The target was a bacterial nuclear transport factor 2 family protein.

Target sequence: MTTTVSISERLEQLKDYINNGRILEAMEEFYADDVVMQENSESPTKGLAANVEREKQFLSIVKQWNWTKWHGTAVNDGVNLSFVEYSFEFVNTEGETVVYEQAAVQRWRDGKIVSERFYHG

Starting binder: SNDALRFFRLLRKVFLGSDDGDYDLDDIRREMARMSPKQREKFERQLRKLYEKASPKVRERIRRLLQ

Predicted starting complex, target first:
Amino acid sequence: MTTTVSISERLEQLKDYINNGRILEAMEEFYADDVVMQENSESPTKGLAANVEREKQFLSIVKQWNWTKWHGTAVNDGVNLSFVEYSFEFVNTEGETVVYEQAAVQRWRDGKIVSERFYHG
Amino acid sequence: SNDALRFFRLLRKVFLGSDDGDYDLDDIRREMARMSPKQREKFERQLRKLYEKASPKVRERIRRLLQ
Repeated sequence: MTTTVSISERLEQLKDYINNGRILEAMEEFYADDVVMQENSESPTKGLAANVEREKQFLSIVKQWNWTKWHGTAVNDGVNLSFVEYSFEFVNTEGETVVYEQAAVQRWRDGKIVSERFYHG
Repeated sequence: SNDALRFFRLLRKVFLGSDDGDYDLDDIRREMARMSPKQREKFERQLRKLYEKASPKVRERIRRLLQ
């Protein structure tokens, strides 16, 4: 028996954090301490602390966040998975604009993400 | 610019904190070898800026790329 909100509701809350630039706060609220995160087929990064450090490194090259566009979301409660396709635009610390597109798949446990894999070119 | 997206993709690989990072560094090295001299100088400048505030793990990865 679970008393937690649905995956769909948690994911929409996560999107709100991201839309408001609360990236590190989102990691603390929505990601498990033992989360595993992976880019494509590359070696995964294990643990929330290590992944927070990765995110801080990414954020260090962002001068200005322009937008995030959410193209699609799907949730399969039966297997605790969610799927998101989205894009974002930012100005880097060199003053150049980057537009990036990716999909992400999350596995959830007790209202928190325990694994996330990003798919991109 | 094309450089900005290409460099961003490579910087994401630099940020990977995997213990198996030697394989990831080889991919980055191959891309750096394909850059023009001007592109490579620009990318290396960005790596040096990043190094100043990077975590110990990312600093080591950058050091190995700049050797």

Every structure and every effect on binding below was predicted by computer, and none was measured.

The first trial was K13E/F15V/L16Q/S55K. Binder Lys13 had formed a salt bridge with target Glu42, Phe15 had rested on target Gln57, Phe58 and Ile61, and Leu16 on target Glu39, Glu42 and Arg54. This binder was predicted to bind far more weakly than the starting design. It had no reliable pose, so charge repulsion at 13 and poorer packing at 15 were only possible explanations.

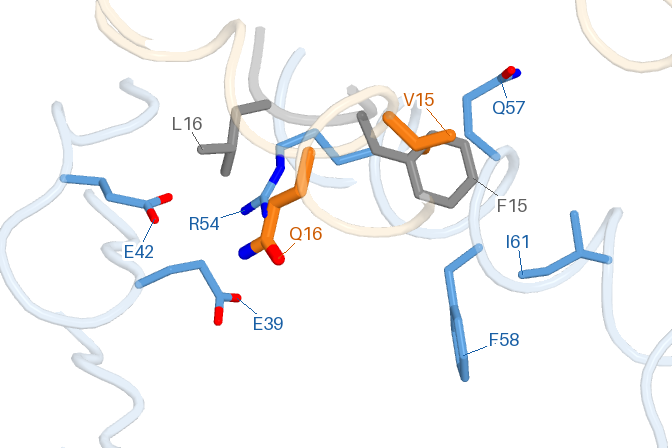
F15V/L16Q on the earlier pose near target Arg54 and Phe58, with old side chains gray, new ones orange and target residues blue. In every panel, a dashed line is a polar contact in that particular model; the text goes by what most predictions agree on, which may be fewer bonds.

Next came R9K/R12K. Both binder arginines had leaned on target Tyr100, and Arg12 had also paired with target Glu39 and hydrogen-bonded to Tyr100 and Gln102. Following these substitutions, the complex showed improved predicted binding, and this became the working design. Both lysines stayed against Tyr100, and Lys12 kept the salt bridge while trading Gln102 for target His120. Binder helix 3 gained contacts with target Gln57, Ser60 and Glu94, so the slimmer cations may have let the whole binder settle differently.

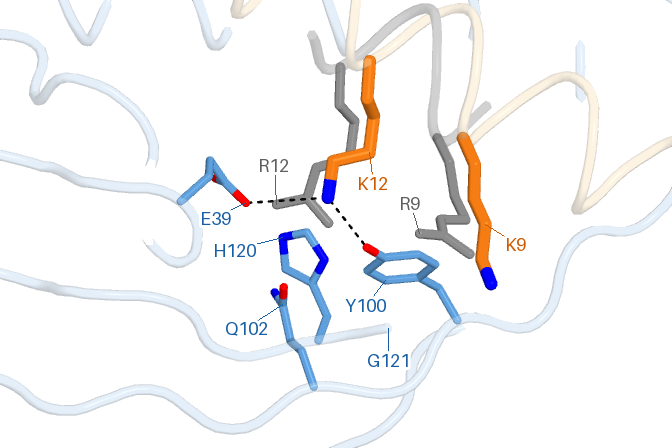
R9K/R12K beside target Glu39, Tyr100, Gln102 and His120.

In A4P/L5A/K53R/A54G, binder Ala4, Leu5 and Lys53 had touched target Glu96, Tyr100 and Ser60, respectively. Here the substitutions kept modelled binding steady and were not adopted. Arg53 found a salt bridge to target Glu53 but sat near the like charge of target Lys56, while Ala5 hardly reached Tyr100. Gains and losses probably cancelled.

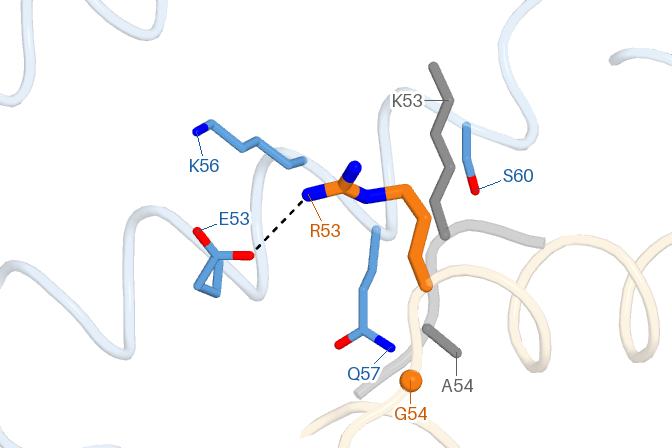
K53R/A54G beside target Glu53, Lys56, Gln57 and Ser60.

K42R/Q46L altered binder helix 3, where Lys42 had paired with target Glu96 and Gln46 had lain against target Glu94. The variant's predicted binding paralleled that of the working design, which stayed in place. Arg42 preserved the bridge and Leu46 additionally reached target Asn92, but helix 1 lost some packing on target Ile61 and Tyr100, perhaps offsetting the gain.

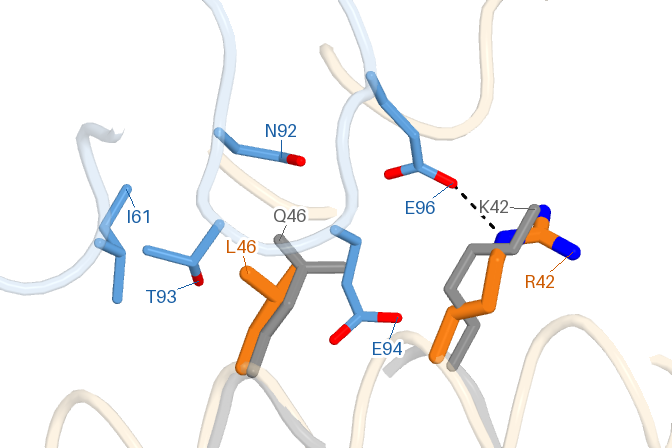
K42R/Q46L beside target Asn92, Glu94 and Glu96.

L5F/K9L/K12R/L16M changed three binder residues lying on target Tyr100, plus Leu16, which had met target Glu39 and Arg54. This binder was expected to bind much more weakly than the working design. Met16 shifted to target Glu42 and Ser43, Arg12 kept its bridge but approached the positive Arg54, and helix 1 came away from target Ile61. Repulsion and lost packing may both have contributed.

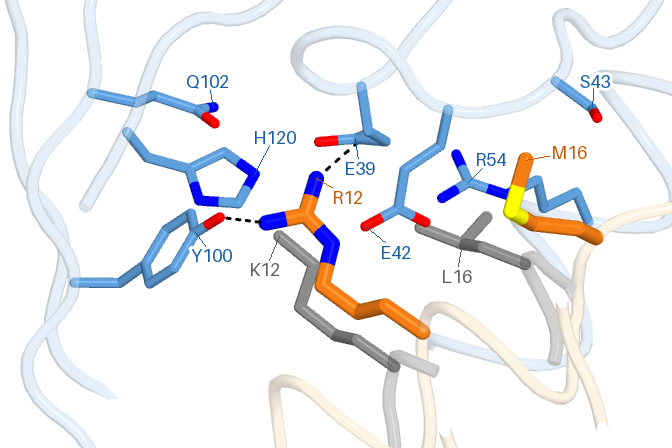
K12R/L16M beside target Glu39, Glu42, Ser43 and Arg54.

In F8I/L11F/S18N/D20S, binder Phe8 had nestled among target Phe58, Ile61, Phe90, Val98 and Tyr100, with Leu11 also on Ile61. The two loop residues had only grazed target Ser43. After these changes, the complex showed severely impaired predicted binding, with no trustworthy pose. Removing the ring from that hydrophobic patch while enlarging its neighbour plausibly spoiled the fit.

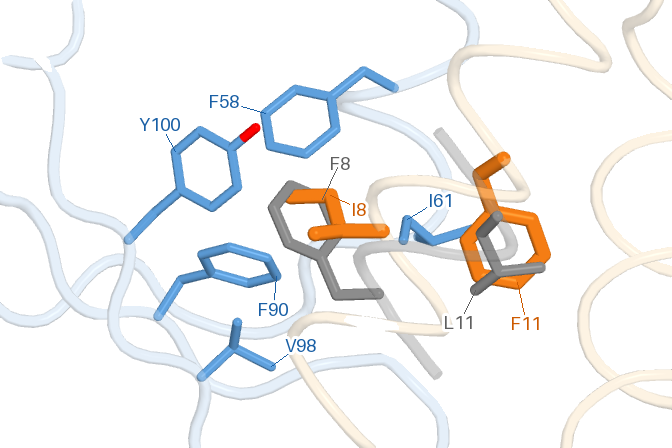
F8I/L11F among target Phe58, Ile61, Phe90, Val98 and Tyr100.

K9L/L16E/R45Y/S55H followed. Binder Lys9 had touched target Tyr100, Leu16 had sat by target Glu39 and Arg54, and Arg45 had paired with target Glu94. Here the substitutions lowered computed binding sharply. The binder could not be placed with confidence, but adding an acid near Glu39 and removing a cation from Glu94 were likely liabilities.

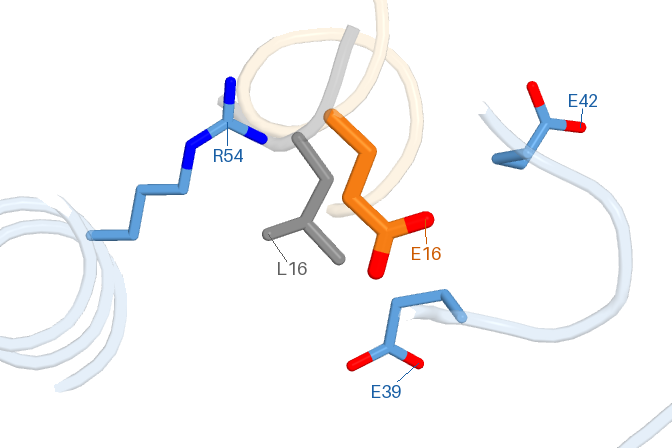
L16E on the earlier pose near target Glu39, Glu42 and Arg54.

K9Y/K12S/R29K/Q46K replaced both binder lysines on target Tyr100, including the partner of target Glu39, along with Gln46 beside target Glu94. Binder Arg29 had made no lasting contact. The variant badly underperformed the working design in predicted binding. No dependable pose emerged, though a short, neutral serine could not have supplied the salt bridge of Lys12.

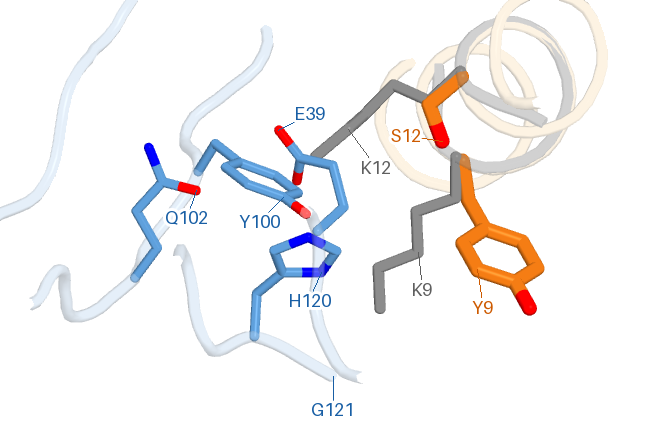
K9Y/K12S on the earlier pose near target Glu39, Tyr100 and His120.

In F15I/L16S/Q46L/S55D, binder Phe15 had covered target Gln57 and Phe58, Leu16 had met target Glu39 and Arg54, Gln46 had touched target Glu94, and Ser55 had brushed Gln57. This binder was predicted to bind more strongly than the working design and replaced it. Ile15 kept the packing partners of Phe15 and added Arg54, which Ser16 largely released. Leu46 spanned target Ile61, Asn92 and Glu94, and Asp55 made a backbone hydrogen bond to Gln57. Q46L had brought no gain alongside K42R, so the benefit probably came from the other substitutions or from the combination.

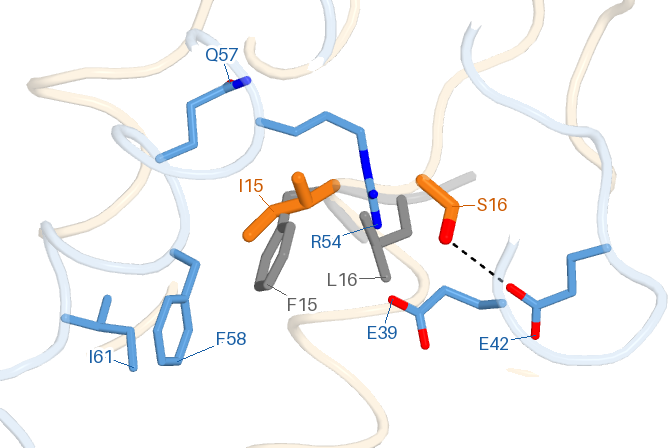
F15I/L16S beside target Glu39, Arg54, Gln57 and Phe58.

Y23N/A54M involved two binder loop residues: Tyr23, with no steady target contact, and Ala54, which had skimmed target Gln57. Following this pair, the complex showed greatly impaired modelled binding. Met54 pressed against Gln57, the hydrogen bond from binder Asp55 vanished, and binder Asp24 came near target Glu42. Crowding at Gln57 or a rearranged loop around position 23 could have been responsible.

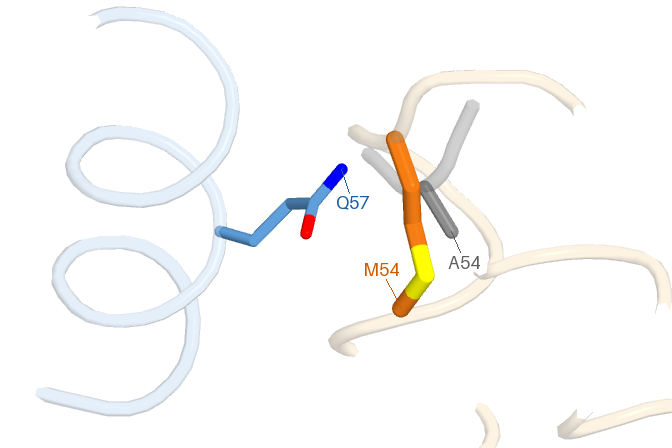
A54M beside target Gln57.

Y23K/K49R changed the same tyrosine along with binder Lys49, which had lain across target Ile61 and Thr93. Here predicted binding held steady, and the working design was retained. Arg49 made the same contacts and Lys23 stayed off the target, suggesting that the tyrosine itself was dispensable.

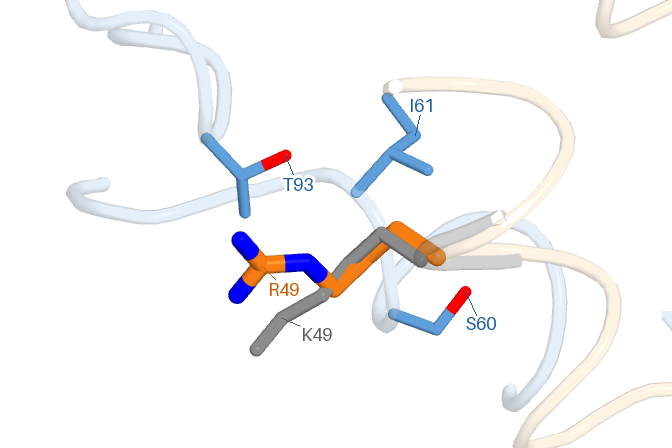
K49R beside target Ser60, Ile61 and Thr93.

In F7Y/S18N/R45F/L46I, binder Phe7 and Ser18 had been marginal contacts, whereas Arg45 had bridged to target Glu94 and Leu46 had reached target Ile61, Asn92 and Glu94. The variant's computed binding fell short of the working design's. Asn18 gained a hydrogen bond to target Ser43, but Phe45 lost the salt bridge and Ile46 touched only Glu94. Binder Lys49 also lost its contacts, so a looser helix 3 seemed the likely cause.

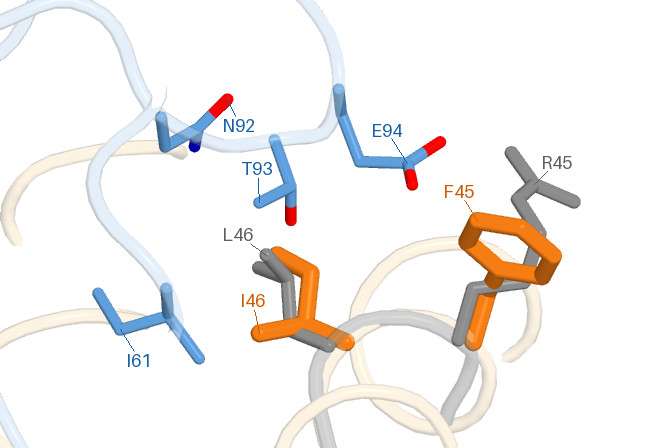
R45F/L46I beside target Ile61, Asn92, Thr93 and Glu94.

K9E/K12V/S16D/D19E revisited binder Lys9 on target Tyr100 and Lys12 on target Glu39 and Tyr100, plus two loop residues with little or no contact. This binder was predicted to bind far more weakly than the working design, and its placement was uncertain. Removing cations and adding acids near target Glu39 and Glu42 probably turned attraction into repulsion.

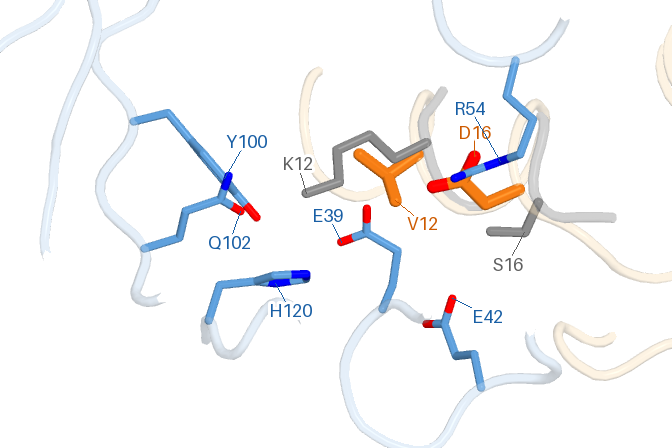
K12V/S16D on the earlier pose near target Glu39, Glu42 and Tyr100.

In A4H/L5W/R45H/L46R, binder Ala4 and Leu5 had rested on target Glu96 and Tyr100, while Arg45 and Leu46 had both met target Glu94. With these substitutions, the complex showed much poorer predicted binding. There was no credible pose to explain it, although extra bulk on helix 1 and a charge beside the hydrophobic target Ile61 were reasonable suspects.

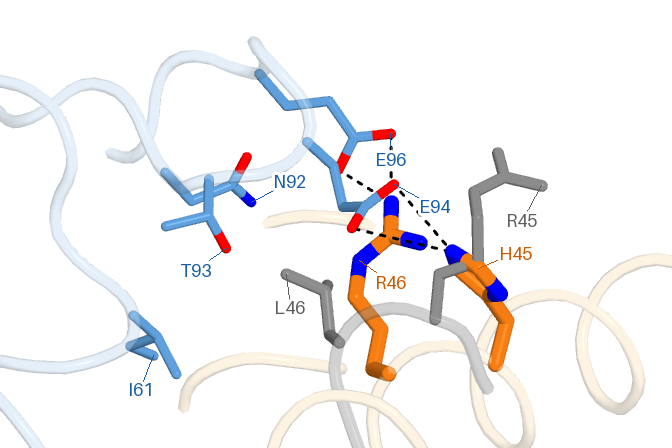
R45H/L46R beside target Ile61, Asn92 and Glu94.

A4I/F8M/L11V/D19N came next. Binder Phe8 had contacted target Phe88, Phe90, Val98 and Tyr100, with Ala4 on target Glu96 and Leu11 on target Ile61. Here the substitutions lowered expected binding. Met8 reached Ile61 but missed Phe88 and Tyr100, Val11 scarcely met Ile61, and binder Asp55 lost its hydrogen bond. Thinner hydrophobic packing apparently outweighed new polar contacts, including one from Asn19 to the backbone of target Lys46.

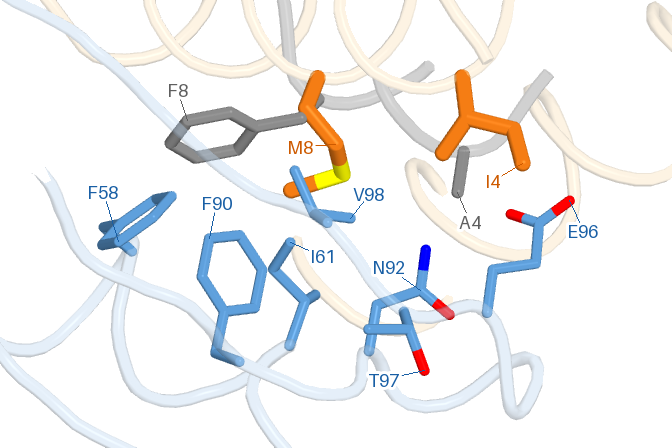
A4I/F8M beside target Ile61, Phe90, Glu96 and Val98.

L5M/F8Y/L50Q/V58R changed binder Leu5 on target Tyr100, Phe8 in the aromatic patch, and Leu50 and Val58, which had touched target Gln57 firmly and faintly, respectively. The variant's predicted binding trailed the working design's by a wide margin. Packing largely survived, so the contacts explained little of the drop. Burying the Tyr8 hydroxyl may have been costly, and Arg58 lay against Gln57 while the hydrogen bond from binder Asp55 disappeared.

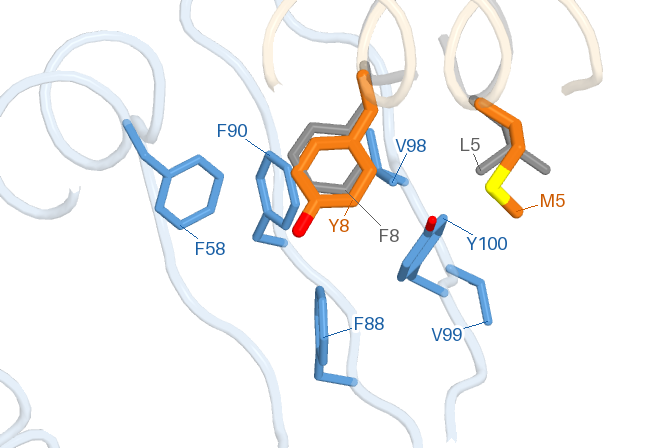
L5M/F8Y among target Phe58, Phe88, Phe90, Val98 and Tyr100.

In K13E/D19E, binder Lys13 had only grazed target Glu42, and Asp19 had lacked a steady partner. This binder was predicted to bind about as strongly as the working design and was not adopted. Glu13 made no lasting contact and Glu19 just reached target Ser43, so both positions appeared peripheral in this design.

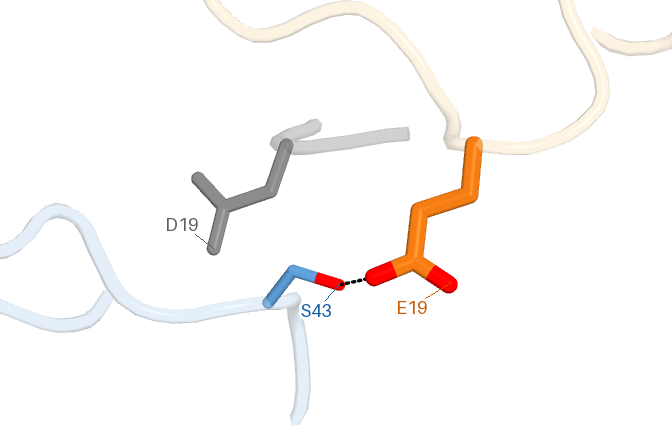
D19E beside target Ser43, with the old binder laid onto the new pose.

The best design overall carried R9K/R12K/F15I/L16S/Q46L/S55D. Its interface was modelled with confidence, and its predicted binding was far better than the starting binder's.

Final binder: SNDALRFFKLLKKVISGSDDGDYDLDDIRREMARMSPKQREKFERLLRKLYEKADPKVRERIRRLLQ

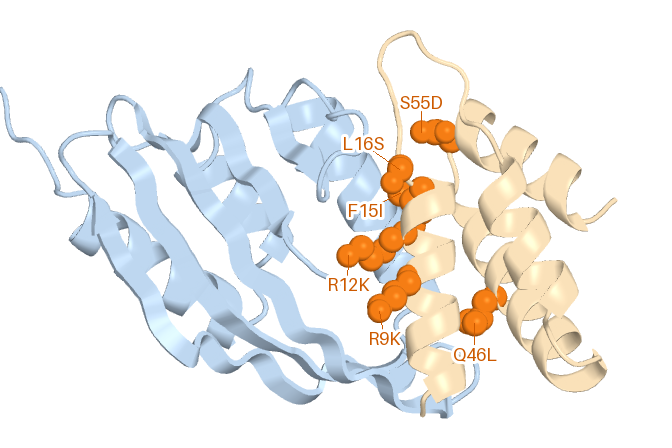
The final complex, with the target pale blue, the binder pale orange and side chains that differ from the start as orange spheres.

On binder helix 1, the predictions favored phenylalanine at 8 against target Phe88, Phe90, Val98 and Tyr100, supported by leucine at 11 and isoleucine at 15. They also favored lysines at 9 and 12 over Tyr100, the latter paired with target Glu39. On helix 3 they favored cations at 42 and 45 for target Glu96 and Glu94, leucine at 46 and a long basic side chain at 49 over target Ile61, and room beyond the helix for the backbone hydrogen bond from 55 to target Gln57.

Since every trial combined substitutions, the things to avoid remained inferences: replacing binder Phe8, removing the positive charge at 12 or 45, placing an acid at 16, and crowding target Gln57 from positions 54 or 58.